# Sequence changes in a minibinder against a Treponema pallidum isomerase

The target was the probable peptidyl-prolyl cis-trans isomerase of Treponema pallidum.

Target sequence: MNTQVWRVCVGVMLFCFVGRIGCAEEKMVREEGLAVADGIYAVMETNRGTIVLSLFFEKAPLTVCNFVGLAEGTLAVCKGRPFYQGLTFHRVIKDFMIQGGDPQGNGTGGPGYQFPDECDPALRHDSPGVLSMANAGPGTNGSQFFITHVATPWLDGKHTVFGKVVEGMEVVHAIIAGDTIRSLKIVRRGAAAKRFVCDQAQFDQLRKRVSAASK

Starting minibinder sequence: MEKYKVLAALPFGSNEPVKVPESLNKELTLEEIEKELSKNGIRAGILRSEDGKKFFYVRYDPDSEEGPLAVVALTFAIDEEEAKKLVVEMANI

Predicted starting complex, target first:
Amino acid sequence: MNTQVWRVCVGVMLFCFVGRIGCAEEKMVREEGLAVADGIYAVMETNRGTIVLSLFFEKAPLTVCNFVGLAEGTLAVCKGRPFYQGLTFHRVIKDFMIQGGDPQGNGTGGPGYQFPDECDPALRHDSPGVLSMANAGPGTNGSQFFITHVATPWLDGKHTVFGKVVEGMEVVHAIIAGDTIRSLKIVRRGAAAKRFVCDQAQFDQLRKRVSAASK
Amino acid sequence: MEKYKVLAALPFGSNEPVKVPESLNKELTLEEIEKELSKNGIRAGILRSEDGKKFFYVRYDPDSEEGPLAVVALTFAIDEEEAKKLVVEMANI
């Protein structure tokens, strides 16, 4: 675990640098409505506000590993940099969904690799706020994702659902094309979440496992 | 029963809208629309209510466990040319 949002006391900035007070000691994400739930959460800061996502790492481990690894910069293609930071919601369709995570900003880009679908019958596009992978057909997942405005059940079995909005649905509705992801931080709660490593080795292992299962 | 007109139709296997089939080019109930979408191989459409004030995206999926027709209300008005663009936009992610 290489990322932790600390509410480090103001005194941690006691060093001779005045302008850093509060910058590195961001407030921790509150798991409102999920106070008793362990899990992995993504705190997405946009220019419109904050969206908090619960990630389904047990049912879609490969897809969550990809998303978290890109967010934390732990996959090789990231070269240590948070992949989603500064990317846009390049495609927003009112009453349907918001789509982002393309470094090209035009729907054609990705992280330089693709990986298999991980559709679970229990994870469906059955409500607003479903987090799912965009694709160009079977097995073409990269970095692009979408968040639904409404239920989109015709996407079930064709797009990997891997999370859900738990806070900030009003922000999802306010997003327009060209809005940006300012940061995307991962919060892990509980032992299983903390053991779920999202580095290149884990991604490669999960990718082989999912590929073998889909044959 | 409330009736609707199909403004745009997107067939299975294509991202190019087709001319709305004549059997769909009239005011129909949702049940009638579902049947005609099936008969004409249409997977998605844009509907307008009879009074012209309400608009919908519809998706036809014969394999859906929740029923073959999904209906999404749109909060804005749309004309036929805009509907042809939107039906393609909403079919691709």

All structures and effects on binding reported here came from calculation, not from experiment.

## Step 1: A70V+I93N

A70V+I93N made predicted binding much weaker than in the starting design. Binder Ala70 had rested against target Pro153 and Trp154, while the binder's terminal Ile93 had filled a pocket of target Phe96, Met97, Phe146, Leu155 and His159. The variant could not be placed reliably. Polar asparagine probably suited this largely hydrophobic pocket poorly, although valine may also have contributed.

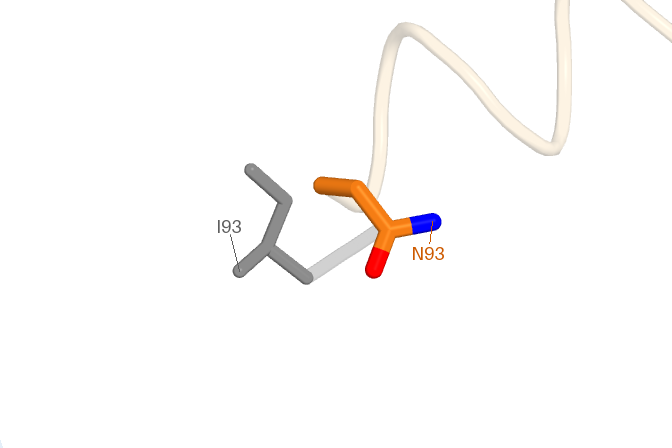
I93N with the old binder laid onto the new pose, the old side chain gray and the new one orange; target residues, blue elsewhere, were too distant to draw. Dashes in these pictures mark polar contacts in a single prediction; the text follows the consensus of the predictions, so the two can differ.

## Step 2: E65S+N92S

The calculation favored E65S+N92S, which became the best design so far. Binder loop residue Glu65 had formed a salt bridge with target Arg124, which Ser65 only grazed. Binder Ser92 kept the backbone hydrogen bond to target Arg91. Binder Asp61 gained a salt bridge with target Lys158, and binder Glu66 now paired with Arg124, so the benefit may have come from rearranged charge pairs.

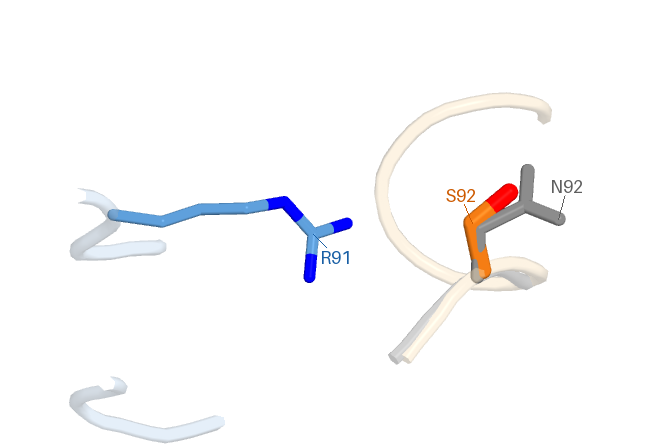
N92S beside target Arg91.

## Step 3: R59P+E66D+T75S

With R59P+E66D+T75S, predicted binding was far weaker than in the best design so far. Binder Arg59 had lain against target Trp154, Glu66 had paired with target Arg124, and Thr75 had hydrogen-bonded to target Asp95. No dependable complex emerged. Proline lacks a backbone amide hydrogen and may have disrupted the binder's third strand, but its effect was not isolated.

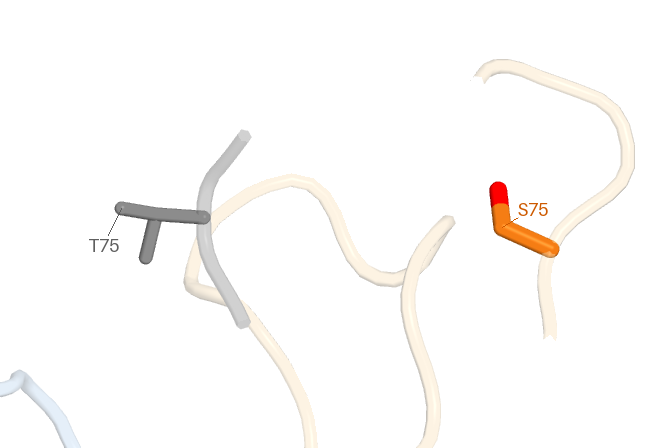
T75S with the old binder laid onto the new pose and no target residue near enough to draw.

## Step 4: R59I+I93D

R59I+I93D was strongly disfavored by the calculation. It replaced the binder arginine on target Trp154 and the isoleucine in the pocket, leaving the binding mode uncertain. Burying a charged aspartate among aromatic and aliphatic side chains is costly, which made I93D the likelier cause.

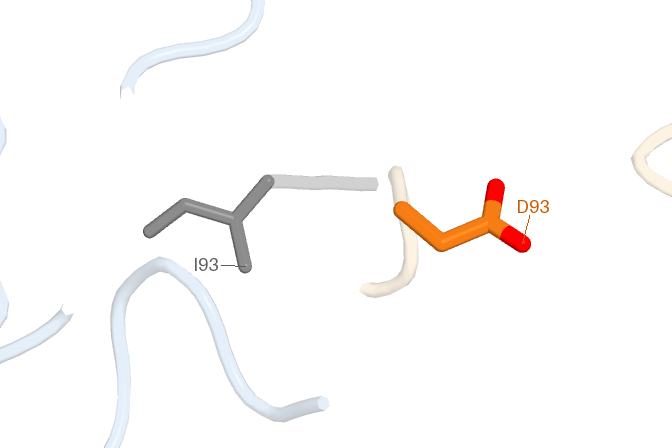
I93D with the old binder overlaid on the new pose, too far from target residues for any to appear.

## Step 5: V72R+T75K

Predicted binding became much weaker with V72R+T75K. Val72, on the binder's fourth strand, had contacted target Val150 and Trp154, and Thr75 in the following loop had hydrogen-bonded to target Asp95. The model gave no trustworthy arrangement. Long, charged side chains presumably fitted badly where compact ones had sat close to the target.

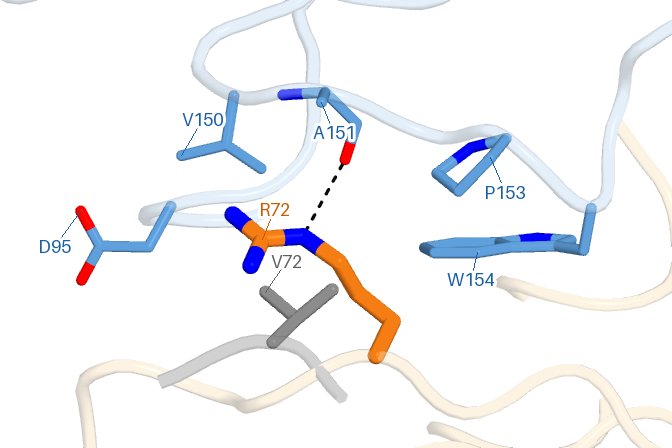
V72R with target Asp95, Val150, Ala151, Pro153 and Trp154.

## Step 6: F12L+T75D

The calculation strongly disfavored F12L+T75D. Binder position 12 had no lasting target contact before or after. Binder Asp75 kept a backbone hydrogen bond to target Asp95 and gained a salt bridge with target Lys94, but replaced threonine's hydroxyl with a negative charge beside Asp95. Repulsion may have outweighed the new pairing. Elsewhere, binder Phe76 left Lys94 and binder Ile93 lost its backbone hydrogen bond with target Asn135, while the binder's second helix gained contacts.

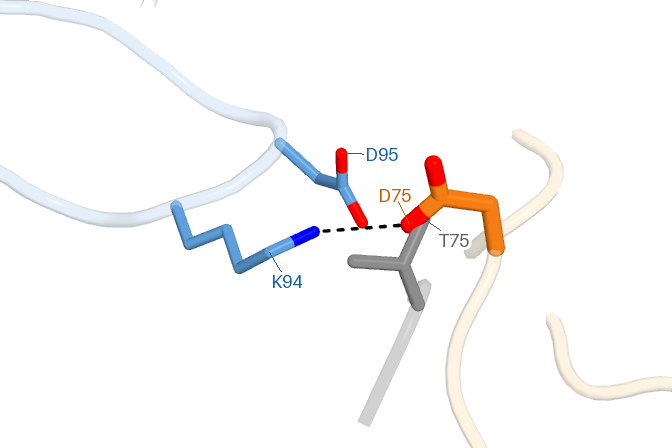
T75D beside target Lys94 and Asp95.

## Step 7: Y57S+M90F+S92W

Y57S+M90F+S92W gave far weaker predicted binding. Binder Tyr57 had leaned on target Trp154, Met90 had covered target Ile93 and Phe96, and the Ser92 backbone had bonded to target Arg91. The variant's placement was unreliable. Losing an aromatic contact on the third strand, crowding the binder's C-terminal end, or both could have been responsible.

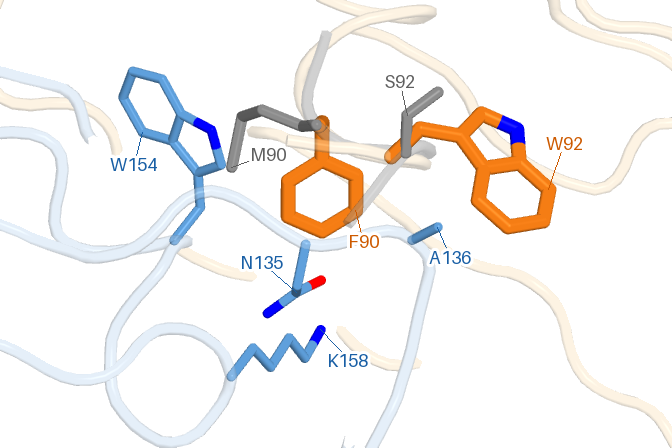
M90F+S92W with the old binder laid onto the new pose, showing target Asn135, Ala136, Trp154 and Lys158.

## Step 8: S65E+F76Y

S65E+F76Y left predicted binding essentially unchanged and was not kept. Binder Glu65 did not recover its salt bridge with target Arg124. Binder Tyr76 lay against target Lys94 and Asp95, as phenylalanine had, and added a backbone hydrogen bond to Asp95, whereas binder Asp61 lost its pairing with target Lys158. Gains and losses may have cancelled.

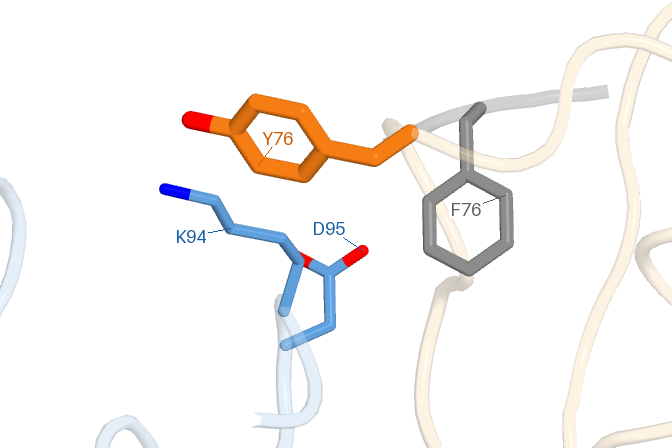
F76Y beside target Lys94 and Asp95.

## Step 9: R59H+S92N

R59H+S92N was strongly favored by the calculation and became the best design so far. Binder His59 stayed against target Trp154, and the restored Asn92 kept the backbone hydrogen bond to target Arg91. Binder Glu89 gained contact with target Ile93, but the salt bridge to target Lys158 and the backbone bond to target Asn135 were lost.

These contacts did not readily explain so large a gain. A compact, mostly neutral ring may have suited Trp154 better than arginine, whose charge had lain near Lys158 in the starting design, but neither change was tested alone.

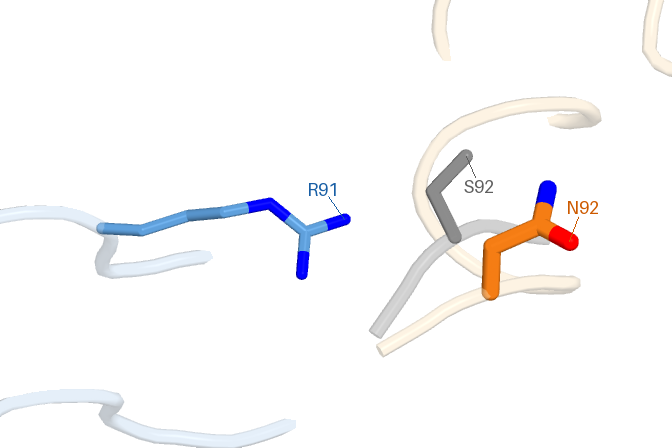
S92N beside target Arg91.

## Step 10: F56A+A70T+F76Y

Predicted binding was slightly stronger with F56A+A70T+F76Y, and all three changes were carried forward. Binder position 56 made no persistent target contact, and Thr70 occupied alanine's place against target Pro153 and Trp154. Binder Tyr76 gave up contact with target Asp95 but stayed on target Lys94 and hydrogen-bonded to its backbone. That bond may have helped, although F76Y had brought no net gain alongside S65E.

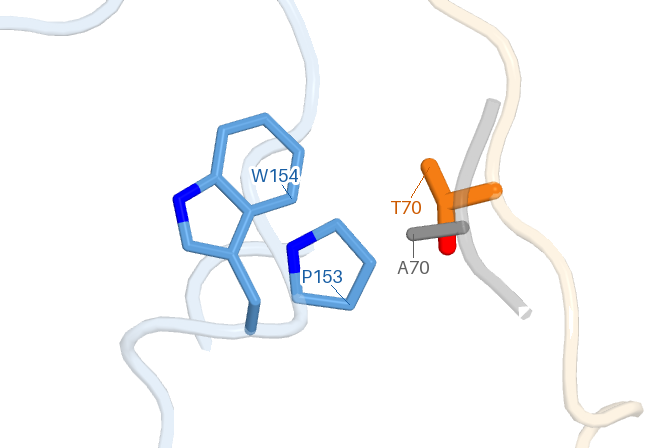
A70T beside target Pro153 and Trp154.

## Step 11: V72M+M90N+I93W

V72M+M90N+I93W was heavily disfavored by the calculation. Binder Val72 had touched target Val150 and Trp154, Met90 had rested on target Phe96, and binder Ile93 had occupied the pocket. No credible complex was obtained. Tryptophan may have been too large for the pocket, asparagine too polar for Phe96, or methionine too long for valine's site.

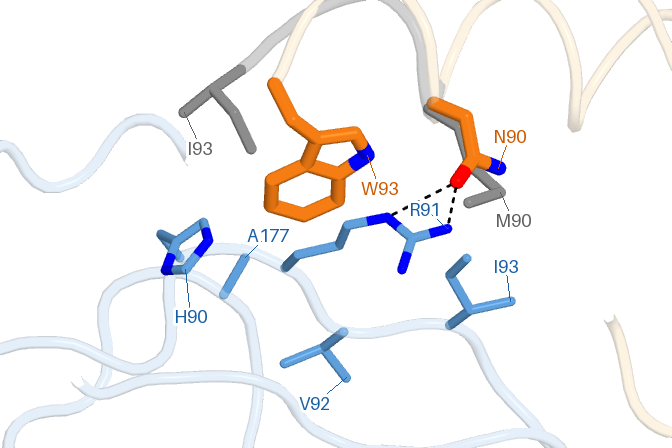
M90N+I93W with the old binder laid onto the new pose, showing target His90, Arg91, Val92, Ile93 and Ala177.

## Step 12: P11E+V20I

The calculation was indifferent to P11E+V20I, and the best design so far stood. Neither binder position, one in the first strand and one in a loop, engaged the target steadily before or after, consistent with the neutral result.

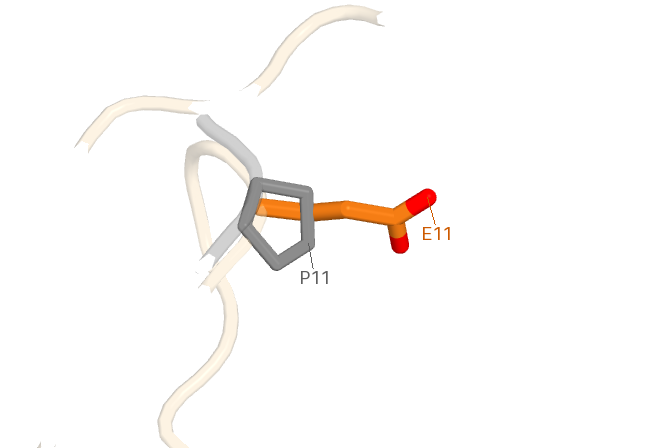
P11E, with no target residue close enough to draw.

## Step 13: L7V+G41K+E66D

Predicted binding stayed about the same with L7V+G41K+E66D, which was not retained. Binder positions 7 and 41 formed no stable target contacts. Binder Asp66 preserved the salt bridge with target Arg124, suggesting that this loop could present either acidic side chain.

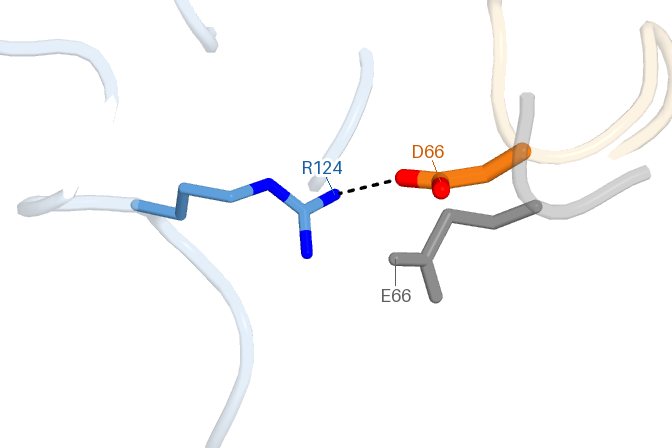
E66D beside target Arg124.

## Step 14: A91W+I93D

A91W+I93D led to much weaker predicted binding. Ala91, in the binder's second helix, had only brushed target Trp154 and Leu155, while binder Ile93 had filled the pocket. As in step 4, a variant carrying Asp93 could not be positioned with confidence. Charge in the pocket was again a plausible cause, possibly compounded by the bulky tryptophan.

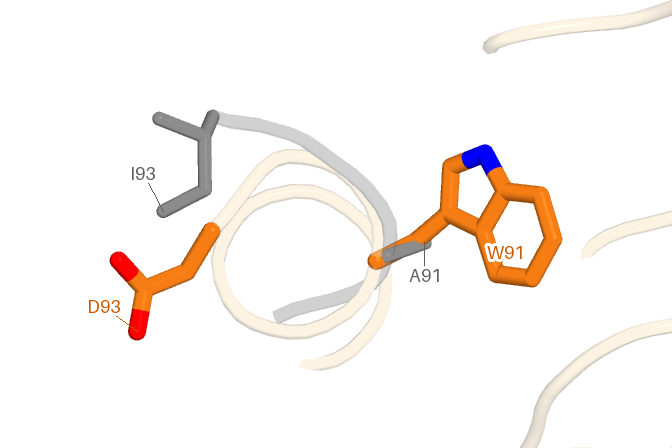
A91W+I93D with the old binder overlaid on the new pose and no target residue within drawing range.

## Step 15: A73K+M90L

The calculation disfavored A73K+M90L. Binder Leu90 retained methionine's contact with target Phe96 and its backbone hydrogen bond to target Trp154. Binder Ala73 had scarcely reached target Asp95, whereas Lys73 met target Val12, and other binder residues picked up target Val5, Trp6 and Arg7. These added contacts near the target's N terminus did not explain the decline.

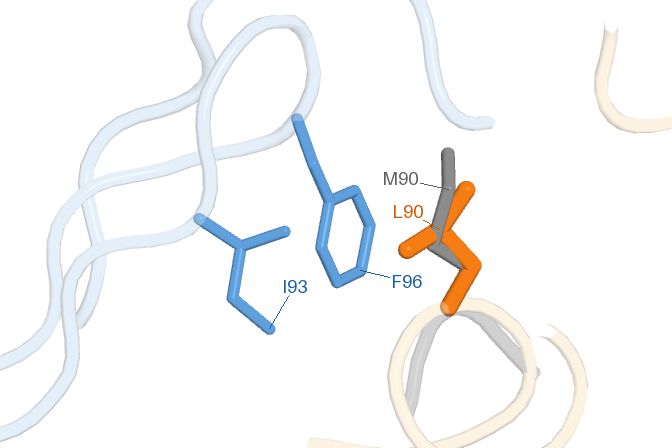
M90L with the old binder laid onto the new pose, showing target Ile93 and Phe96.

## Step 16: H59R+Y76F+M90R

With H59R+Y76F+M90R, predicted binding was far weaker. Binder His59 had contacted target Trp154, Tyr76 target Lys94, and Met90 target Phe96; the new complex was too uncertain to interpret. Arg59 and Phe76 had both occurred in well-defined complexes, so a charge at position 90 was the likeliest source of that uncertainty, though the reversions may have added to the loss.

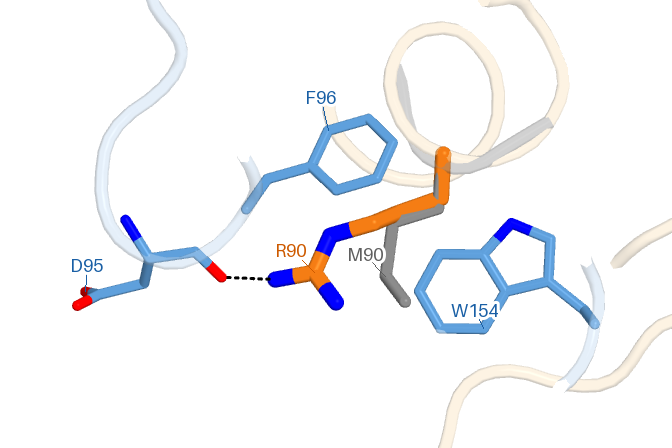
M90R with the old binder laid onto the new pose, showing target Asp95, Phe96 and Trp154.

## Step 17: Y76G+M90L

Y76G+M90L was strongly disfavored by the calculation. Binder Gly76 lost tyrosine's hydrogen bond and nearly all its contact with target Lys94. Binder Leu90 kept methionine's contacts and also reached target Ile93. The binder's own Ile93 regained its backbone bond with target Asn135 but left target His159. Removing the ring and loosening the loop probably mattered, although leucine could have shared the cost.

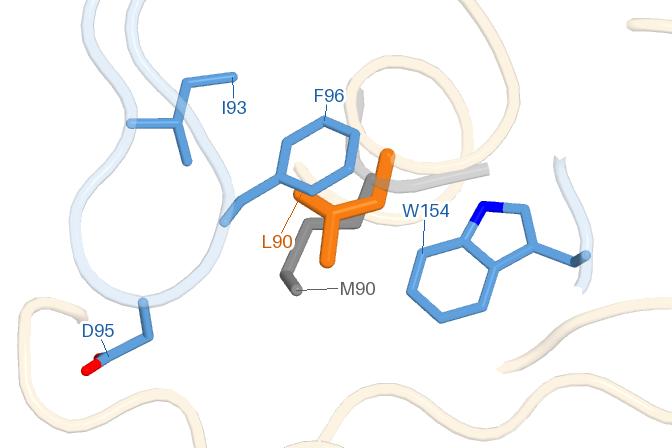
M90L with target Ile93, Asp95, Phe96 and Trp154.

## Step 18: Y57L+Y76Q

Predicted binding was weaker with Y57L+Y76Q. Binder Leu57 still touched target Trp154, and Gln76 remained against target Lys94 but lacked the hydrogen bond to its backbone. Binder Leu74 gained contact with target Asp95. Aromatic rings may have offered better surfaces at one or both changed positions.

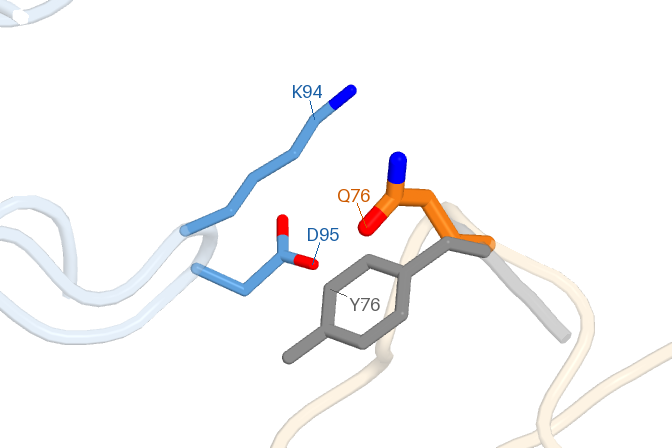
Y76Q beside target Lys94 and Asp95.

## Final design: F56A+R59H+E65S+A70T+F76Y

The best design overall came from step 10, with far stronger predicted binding than the start and a confidently modelled interface.

Final sequence: MEKYKVLAALPFGSNEPVKVPESLNKELTLEEIEKELSKNGIRAGILRSEDGKKFAYVHYDPDSSEGPLTVVALTYAIDEEEAKKLVVEMANI

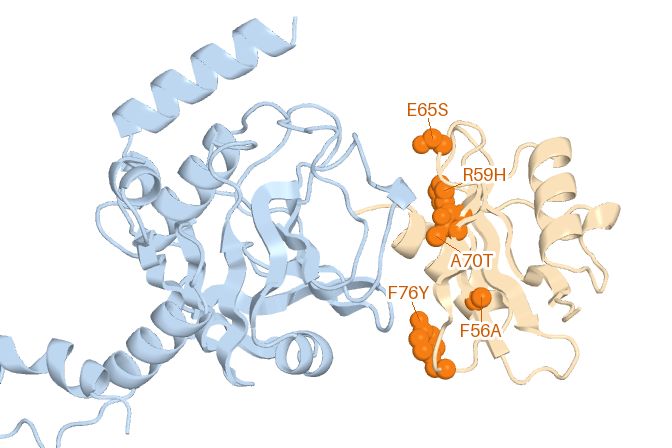
The final complex, with the target pale blue, the binder pale orange and side chains that differ from the start as orange spheres.

## What the predictions favored

The predictions favored a binder that covered the target's hydrophobic surfaces. Binder Ile93 filled the pocket of target Phe96, Met97, Ala134, Phe146, Leu155 and His159, and binder Met90 lay on Phe96. Every variant replacing either was disfavored, though always alongside other changes. Target Trp154 was best met by rings at binder positions 57 and 59 (tyrosine and histidine) and compact side chains at 70 (threonine or alanine) and 72 (valine).

Around this core, the preferred binder had Thr75 hydrogen-bonding to target Asp95, an aromatic residue at 76 against target Lys94, and an acid at 66 for target Arg124. Binder Glu89 and the backbone at 92 engaged target Arg91.

The calculations argued against polar, charged or oversized residues at binder positions 90 and 93, long side chains at 72, charge at 75, proline at 59, and loss of the rings at 57 and 76.